The surface this binder covers is a stretch of helix and the loop after it, where a tryptophan sits among several arginines. It belongs to SdhE, an FAD assembly factor from Nitrosomonadales.

The target sequence: MRTKDRGLRIEDQVQDAGRGEISSLSPQSSMLDPAALQRVRWRCRRGLLELDIVFGRFVDTHYSGLTASERQTFDELLDMPDNPLWDMISGRKETETESQAALLAKIKSV

The starting design, a 64-residue minibinder: QPPGYSREELLKIIKKAYKLVLKNSPNERLRENFADFLEYVESNPEISAEEIYEDYKSLLKKFQ

The binder began with its second and third helices set around the target's Trp42. All structures and binding changes described here are computational predictions, not experimental observations.

The first variant, K23R, changed a lysine in binder helix 1 that made no consistent contact with SdhE. Compared with the starting design, its predicted binding was judged better, and it became the current lead. Arg23 made no consistent contact either. The pose shifted and binder Asp55 packed against target Arg39, but the contacts do not explain how the mutation helped.

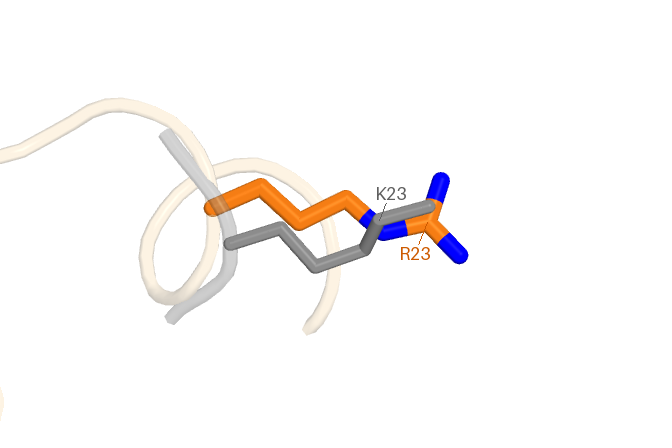
K23R, with the old side chain gray and the new one orange; target residues, blue in the close-ups, are too distant to appear here. Only one of the repeated predictions is pictured each time, with dashes for its possible hydrogen bonds; the text follows the consensus of the predictions, so the two can differ.

F37Y/D55Y altered two binder residues lying against target Trp42: Phe37 in helix 2 and Asp55 in helix 3, which also formed a salt bridge with target Arg39. The variant was predicted to bind far worse, and no reliable pose emerged. Losing the charge pair or crowding the tryptophan could each be responsible.

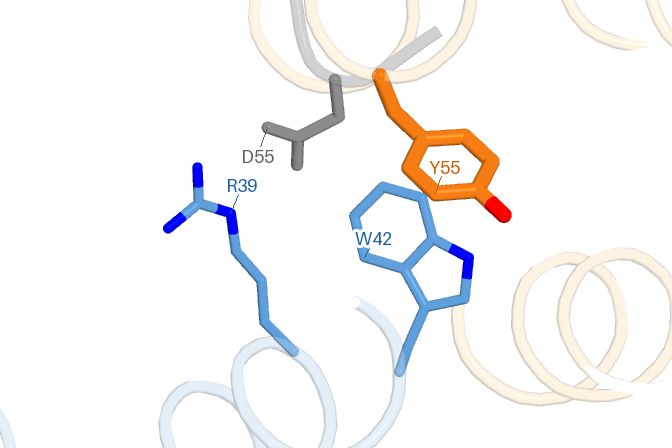
D55Y laid onto the earlier pose, beside target Arg39 and Trp42.

Next came N33S/E39D/S48E. In helix 2, Asn33 hydrogen-bonded to the backbone of target Trp42 and leaned on Arg45, while binder Glu39 only grazed target Gln38. Ser48, in a binder loop, had no lasting contact. This binder was a far stronger predicted hit and took over as the current lead.

Ser33 kept a backbone hydrogen bond and the Arg45 contact, Asp39 hydrogen-bonded to Gln38, and Glu48 brushed target Arg2 and Thr3. In the shifted pose, binder Arg29 and Glu32 packed against Arg45, and binder Leu30 met target Arg46 as Lys62 stopped packing there. Shorter side chains may have let helix 2 settle more snugly, though no single mutation can take the credit.

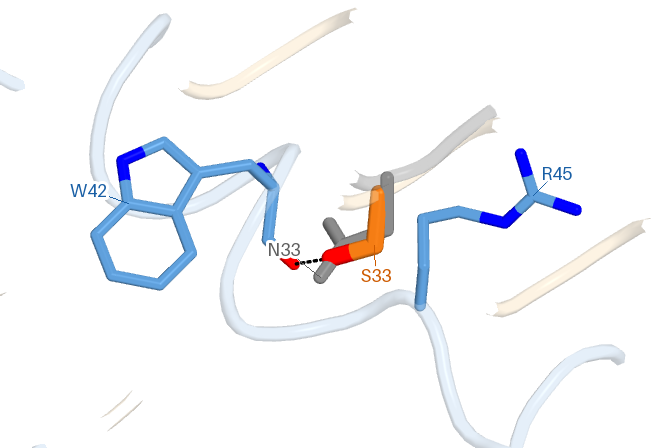
N33S with target Trp42 and Arg45, the old binder laid onto the new pose.

N27M/F37D replaced Asn27, a loop residue hydrogen-bonded to the backbone of target Gly47, and the phenylalanine against Trp42. Set against the current lead, its modelled binding was judged far worse, with no dependable pose. Methionine cannot donate that hydrogen bond, and burying an aspartate beside the tryptophan would probably be costly.

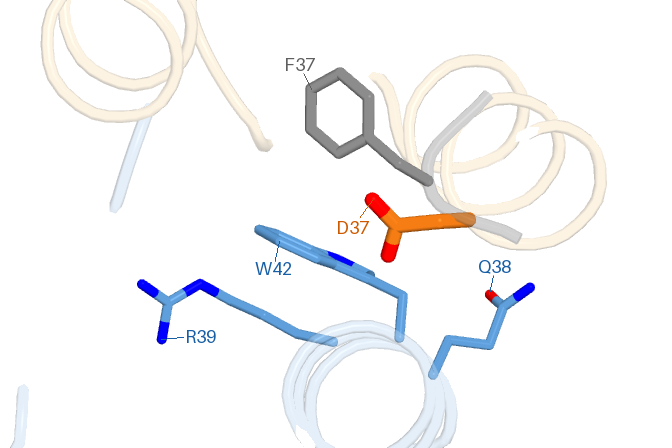
F37D on the earlier pose, with target Gln38, Arg39 and Trp42.

In N44T/E50Q, the original loop residue Asn44 touched target Ala35 and hydrogen-bonded to Gln38, while Glu50 in helix 3 skimmed target Thr3. The variant was predicted to bind far worse and could not be placed with confidence. Threonine may be too short to reach Gln38, although E50Q could also have contributed.

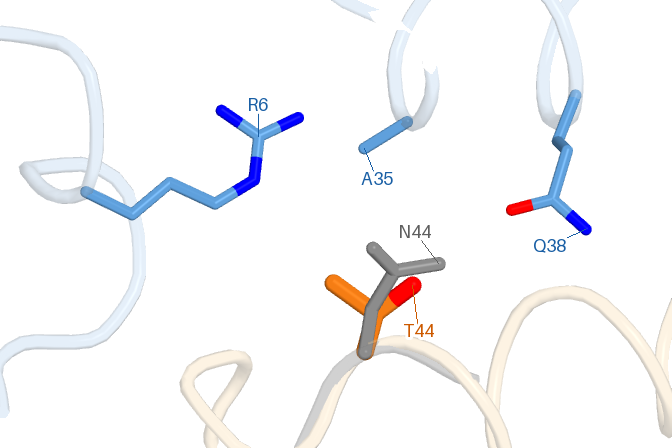
N44T on the earlier pose, near target Arg6, Ala35 and Gln38.

R23K restored the helix 1 lysine, replacing an arginine with no stable target contact. The result was a comparable predicted hit, so the current lead kept Arg23. The pose shifted, but Lys23 found no partner. Whatever advantage arginine had offered was not apparent in this background.

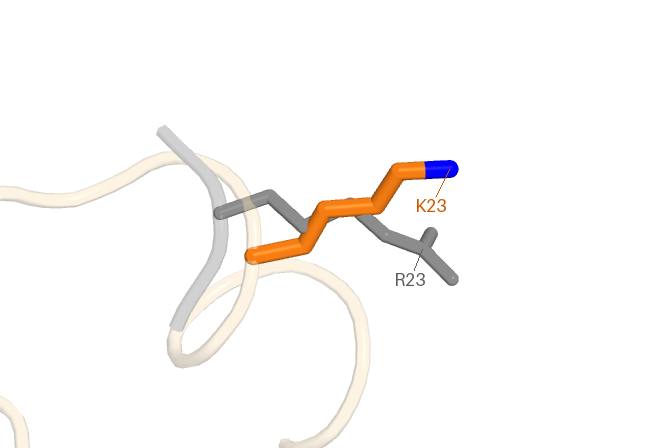
R23K, with no target residue near enough to draw.

R29V/E46M paired a change at loop residue Glu46, which had no regular contact, with one in helix 2. There, Arg29 hydrogen-bonded to the backbone of target Arg46 and Gly47 and lay against Arg45, Leu49 and Asp52. Predicted binding was judged far worse than the current lead's, and the pose was uncertain. Valine's lack of reach and of side-chain hydrogen-bond donors seems the likelier cause.

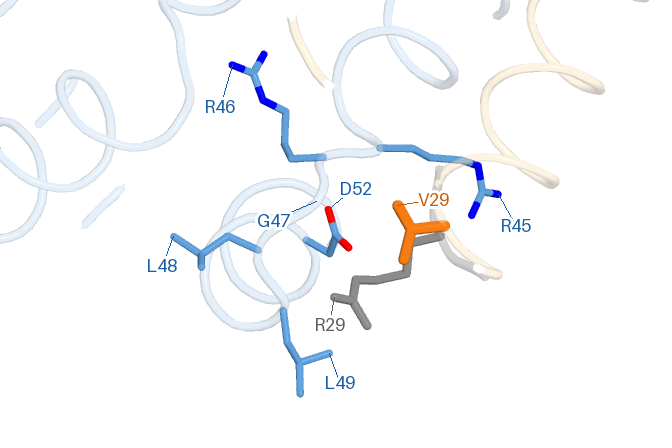
R29V beside target residues Arg45 through Leu49 and Asp52.

F37M/Y40A exchanged two aromatic residues of helix 2: Phe37, on target Trp42, and Tyr40, which spanned target Ala35, Gln38, Arg39 and Trp42. This variant was expected to bind far worse, and it gave no convincing pose. Removing both rings plausibly stripped away much of the packing against the target helix.

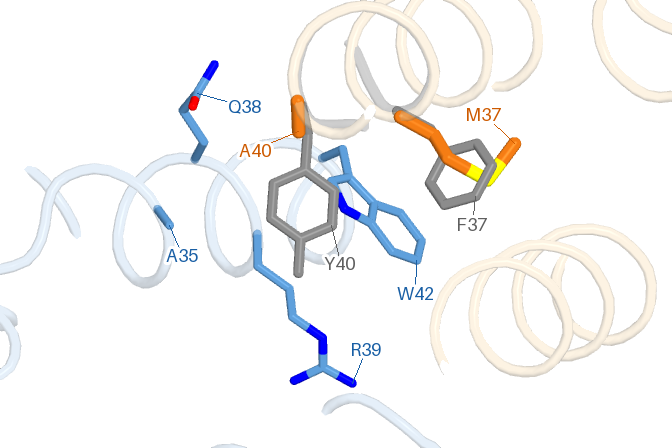
F37M/Y40A on the earlier pose, with target Ala35, Gln38, Arg39 and Trp42.

R23K/S25T changed helix 1 and the following loop, at positions without persistent target contacts. This binder was a stronger predicted hit and became the current lead. Neither new residue engaged SdhE, and in the shifted pose binder Leu30 lost its contact with target Arg46. Since R23K alone had made little difference, Thr25 probably supplied the gain, perhaps by shaping the loop. The contacts themselves offer no explanation.

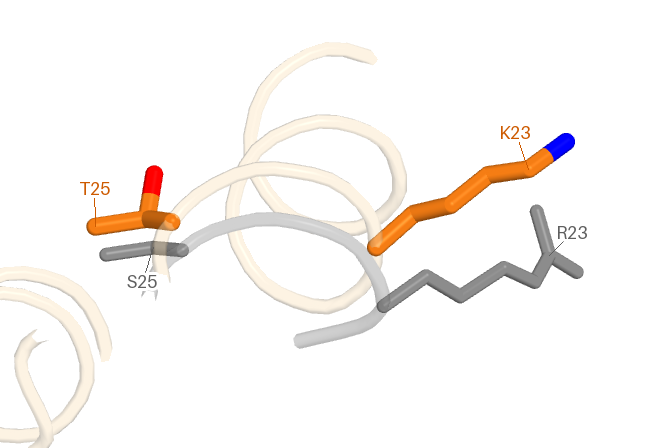
R23K/S25T, with no target residue within drawing range.

E32D/S33I/K62A involved Glu32, salt-bridged to target Arg45, and Ser33, bonded to the Trp42 backbone. It also involved Lys62 in helix 3, which hydrogen-bonded to the backbone of target Trp42, Arg43 and Arg45, close to the like charge of Arg46. Against the current lead, its computed binding was judged far worse. The binder took a different pose, with Ile33 against Arg45, Asp32 scarcely reaching that arginine, and Ala62 grazing target Gly47. The salt bridge and those hydrogen bonds were gone, which likely outweighed any relief from charge repulsion.

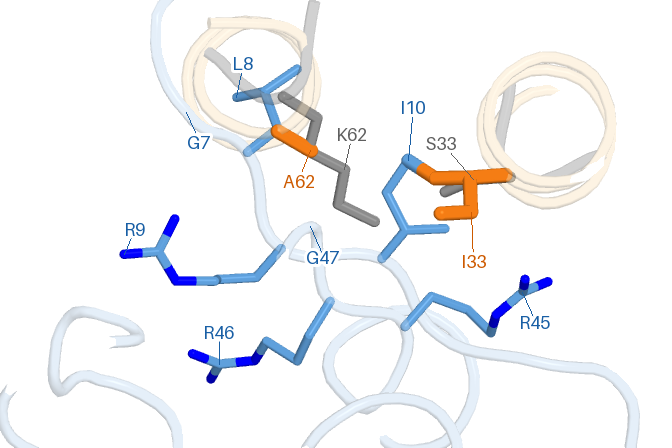
S33I/K62A with target Gly7 through Ile10 and Arg45 through Gly47, the old binder laid onto the new pose.

L59A changed only the helix 3 leucine resting on target Trp42. The variant was predicted to bind far worse, with no trustworthy pose. Alanine probably left a gap in the hydrophobic packing around the tryptophan ring.

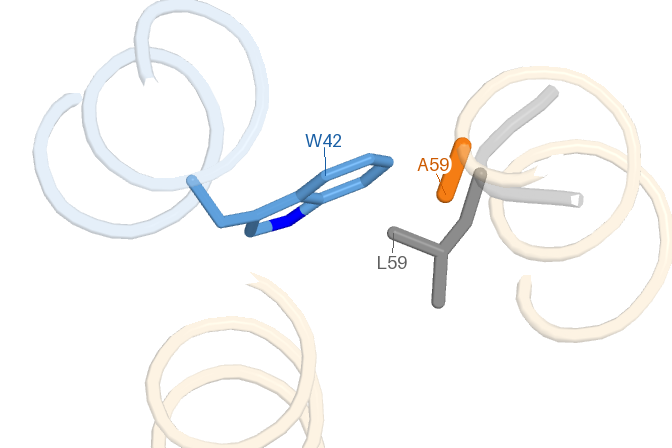
L59A on the earlier pose, next to target Trp42.

Y40R swapped the tyrosine lying across target Ala35, Gln38, Arg39 and Trp42. This binder was a far weaker predicted hit, and its placement was unresolved. Arginine lacks the aromatic ring and would bring a positive charge near Arg39, and either could have hurt.

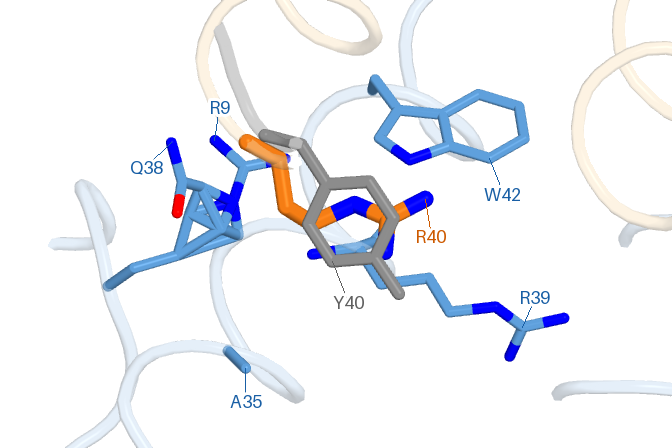
Y40R on the earlier pose, among target Arg9, Ala35, Gln38, Arg39 and Trp42.

N27I/D55T revisited the asparagine bonded to target Gly47 and the aspartate that paired with target Arg39 and touched Trp42. Its predicted binding was judged far worse than the current lead's, without a clear pose. Isoleucine's side chain cannot hydrogen-bond and threonine cannot form a salt bridge, so either loss may have mattered.

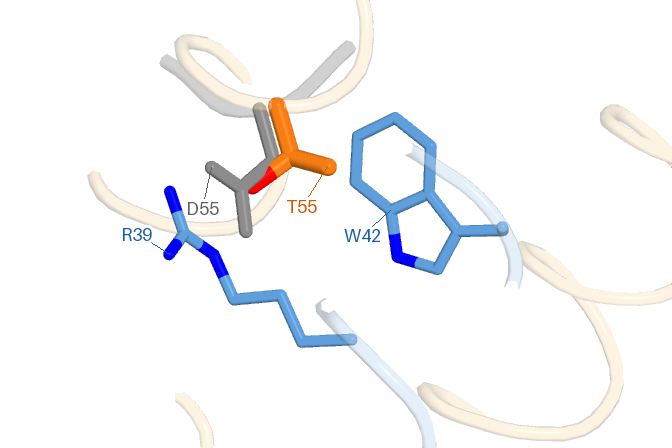
D55T on the earlier pose, with target Arg39 and Trp42.

L30F/L59V replaced two binder leucines, Leu30 in helix 2 against target Gly47 and Leu59 against Trp42. The variant was modelled to bind far worse. Val59 still touched Trp42, but Phe30 had no firm contact. As the pose shifted, binder Phe63 met target Arg46, while Asn27 lost its bond to Gly47 and Lys62 its packing on target Arg43. Side-chain shape may matter here as well as hydrophobicity.

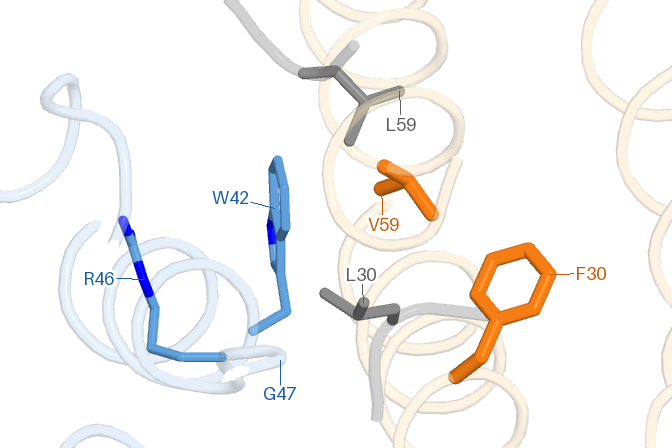
L30F/L59V with target Trp42, Arg46 and Gly47.

N27T/R29D/K62L changed binder residues that all hydrogen-bonded to the target backbone between Trp42 and Gly47. The result was a far weaker predicted hit with no credible pose. Neither aspartate nor leucine can donate a side-chain hydrogen bond, and Asp29 might also repel target Asp52, though the effects cannot be separated.

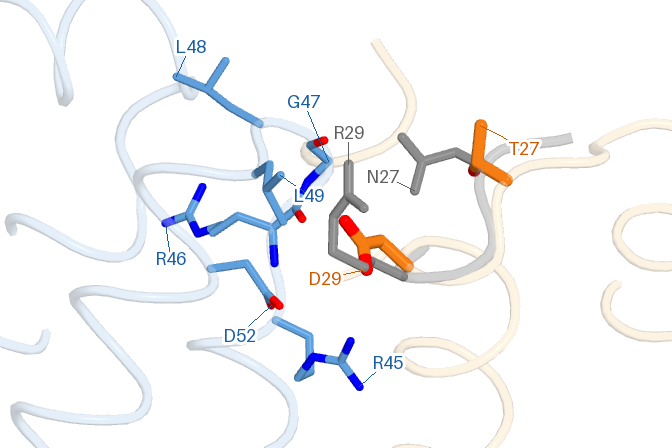
N27T/R29D on the earlier pose, beside target Arg45 through Leu49 and Asp52.

S33A changed the serine that bonded to the backbone of target Trp42 and touched Arg45. Compared with the current lead, its predicted binding was judged far worse. Ala33 still touched Arg45, but the hydrogen bond vanished. In the shifted pose, binder Asp36 gained a salt bridge to Arg45 and Arg29 stopped packing against it. Small size alone was not enough, which suggests that the hydroxyl's hydrogen bond matters.

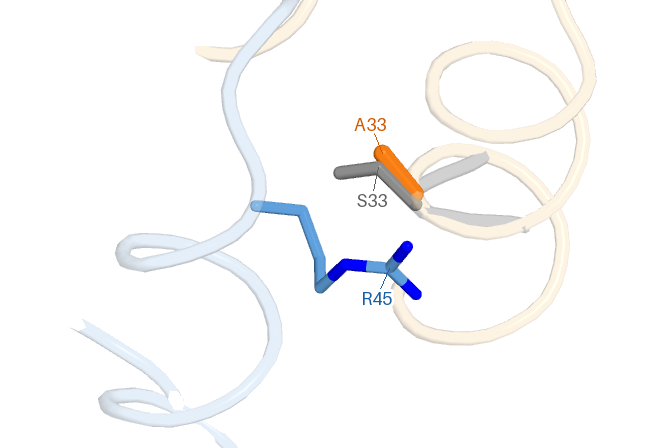
S33A beside target Arg45, the old binder laid onto the new pose.

The best design overall was the lead produced by R23K/S25T, which differed from the start by S25T/N33S/E39D/S48E. It was predicted to bind far better than the starting design, with a confidently modelled interface.

Its sequence: QPPGYSREELLKIIKKAYKLVLKNTPNERLRESFADFLDYVESNPEIEAEEIYEDYKSLLKKFQ

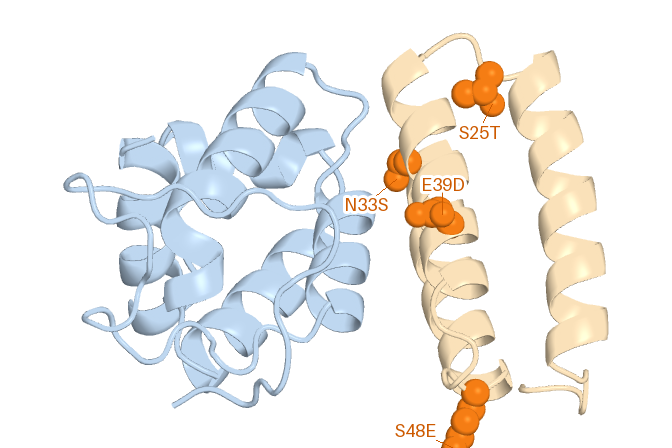
The final complex, with the target pale blue, the binder pale orange and side chains that differ from the start as orange spheres.

The predictions favor a binder that surrounds target Trp42 with large hydrophobic side chains: Phe37, Tyr40 and Leu59. Single mutations support the last two, while Phe37 was only changed alongside other residues. They also favor hydrogen-bond donors facing the target backbone from Trp42 to Gly47, most directly a small polar residue at binder position 33 and, judging from combined mutations, Asn27, Arg29 and Lys62.

Around that core, the favored design pairs binder Glu32 and Asp55 with target Arg45 and Arg39. It also hydrogen-bonds binder Asp39 and Asn44 to target Gln38, and binder Ser58 to target Asp79. Away from the interface, threonine appears useful at binder position 25. The predictions argue against shrinking or charging the hydrophobic residues around the tryptophan, removing the donors that reach the backbone, and giving up the acidic partners of the target's arginines.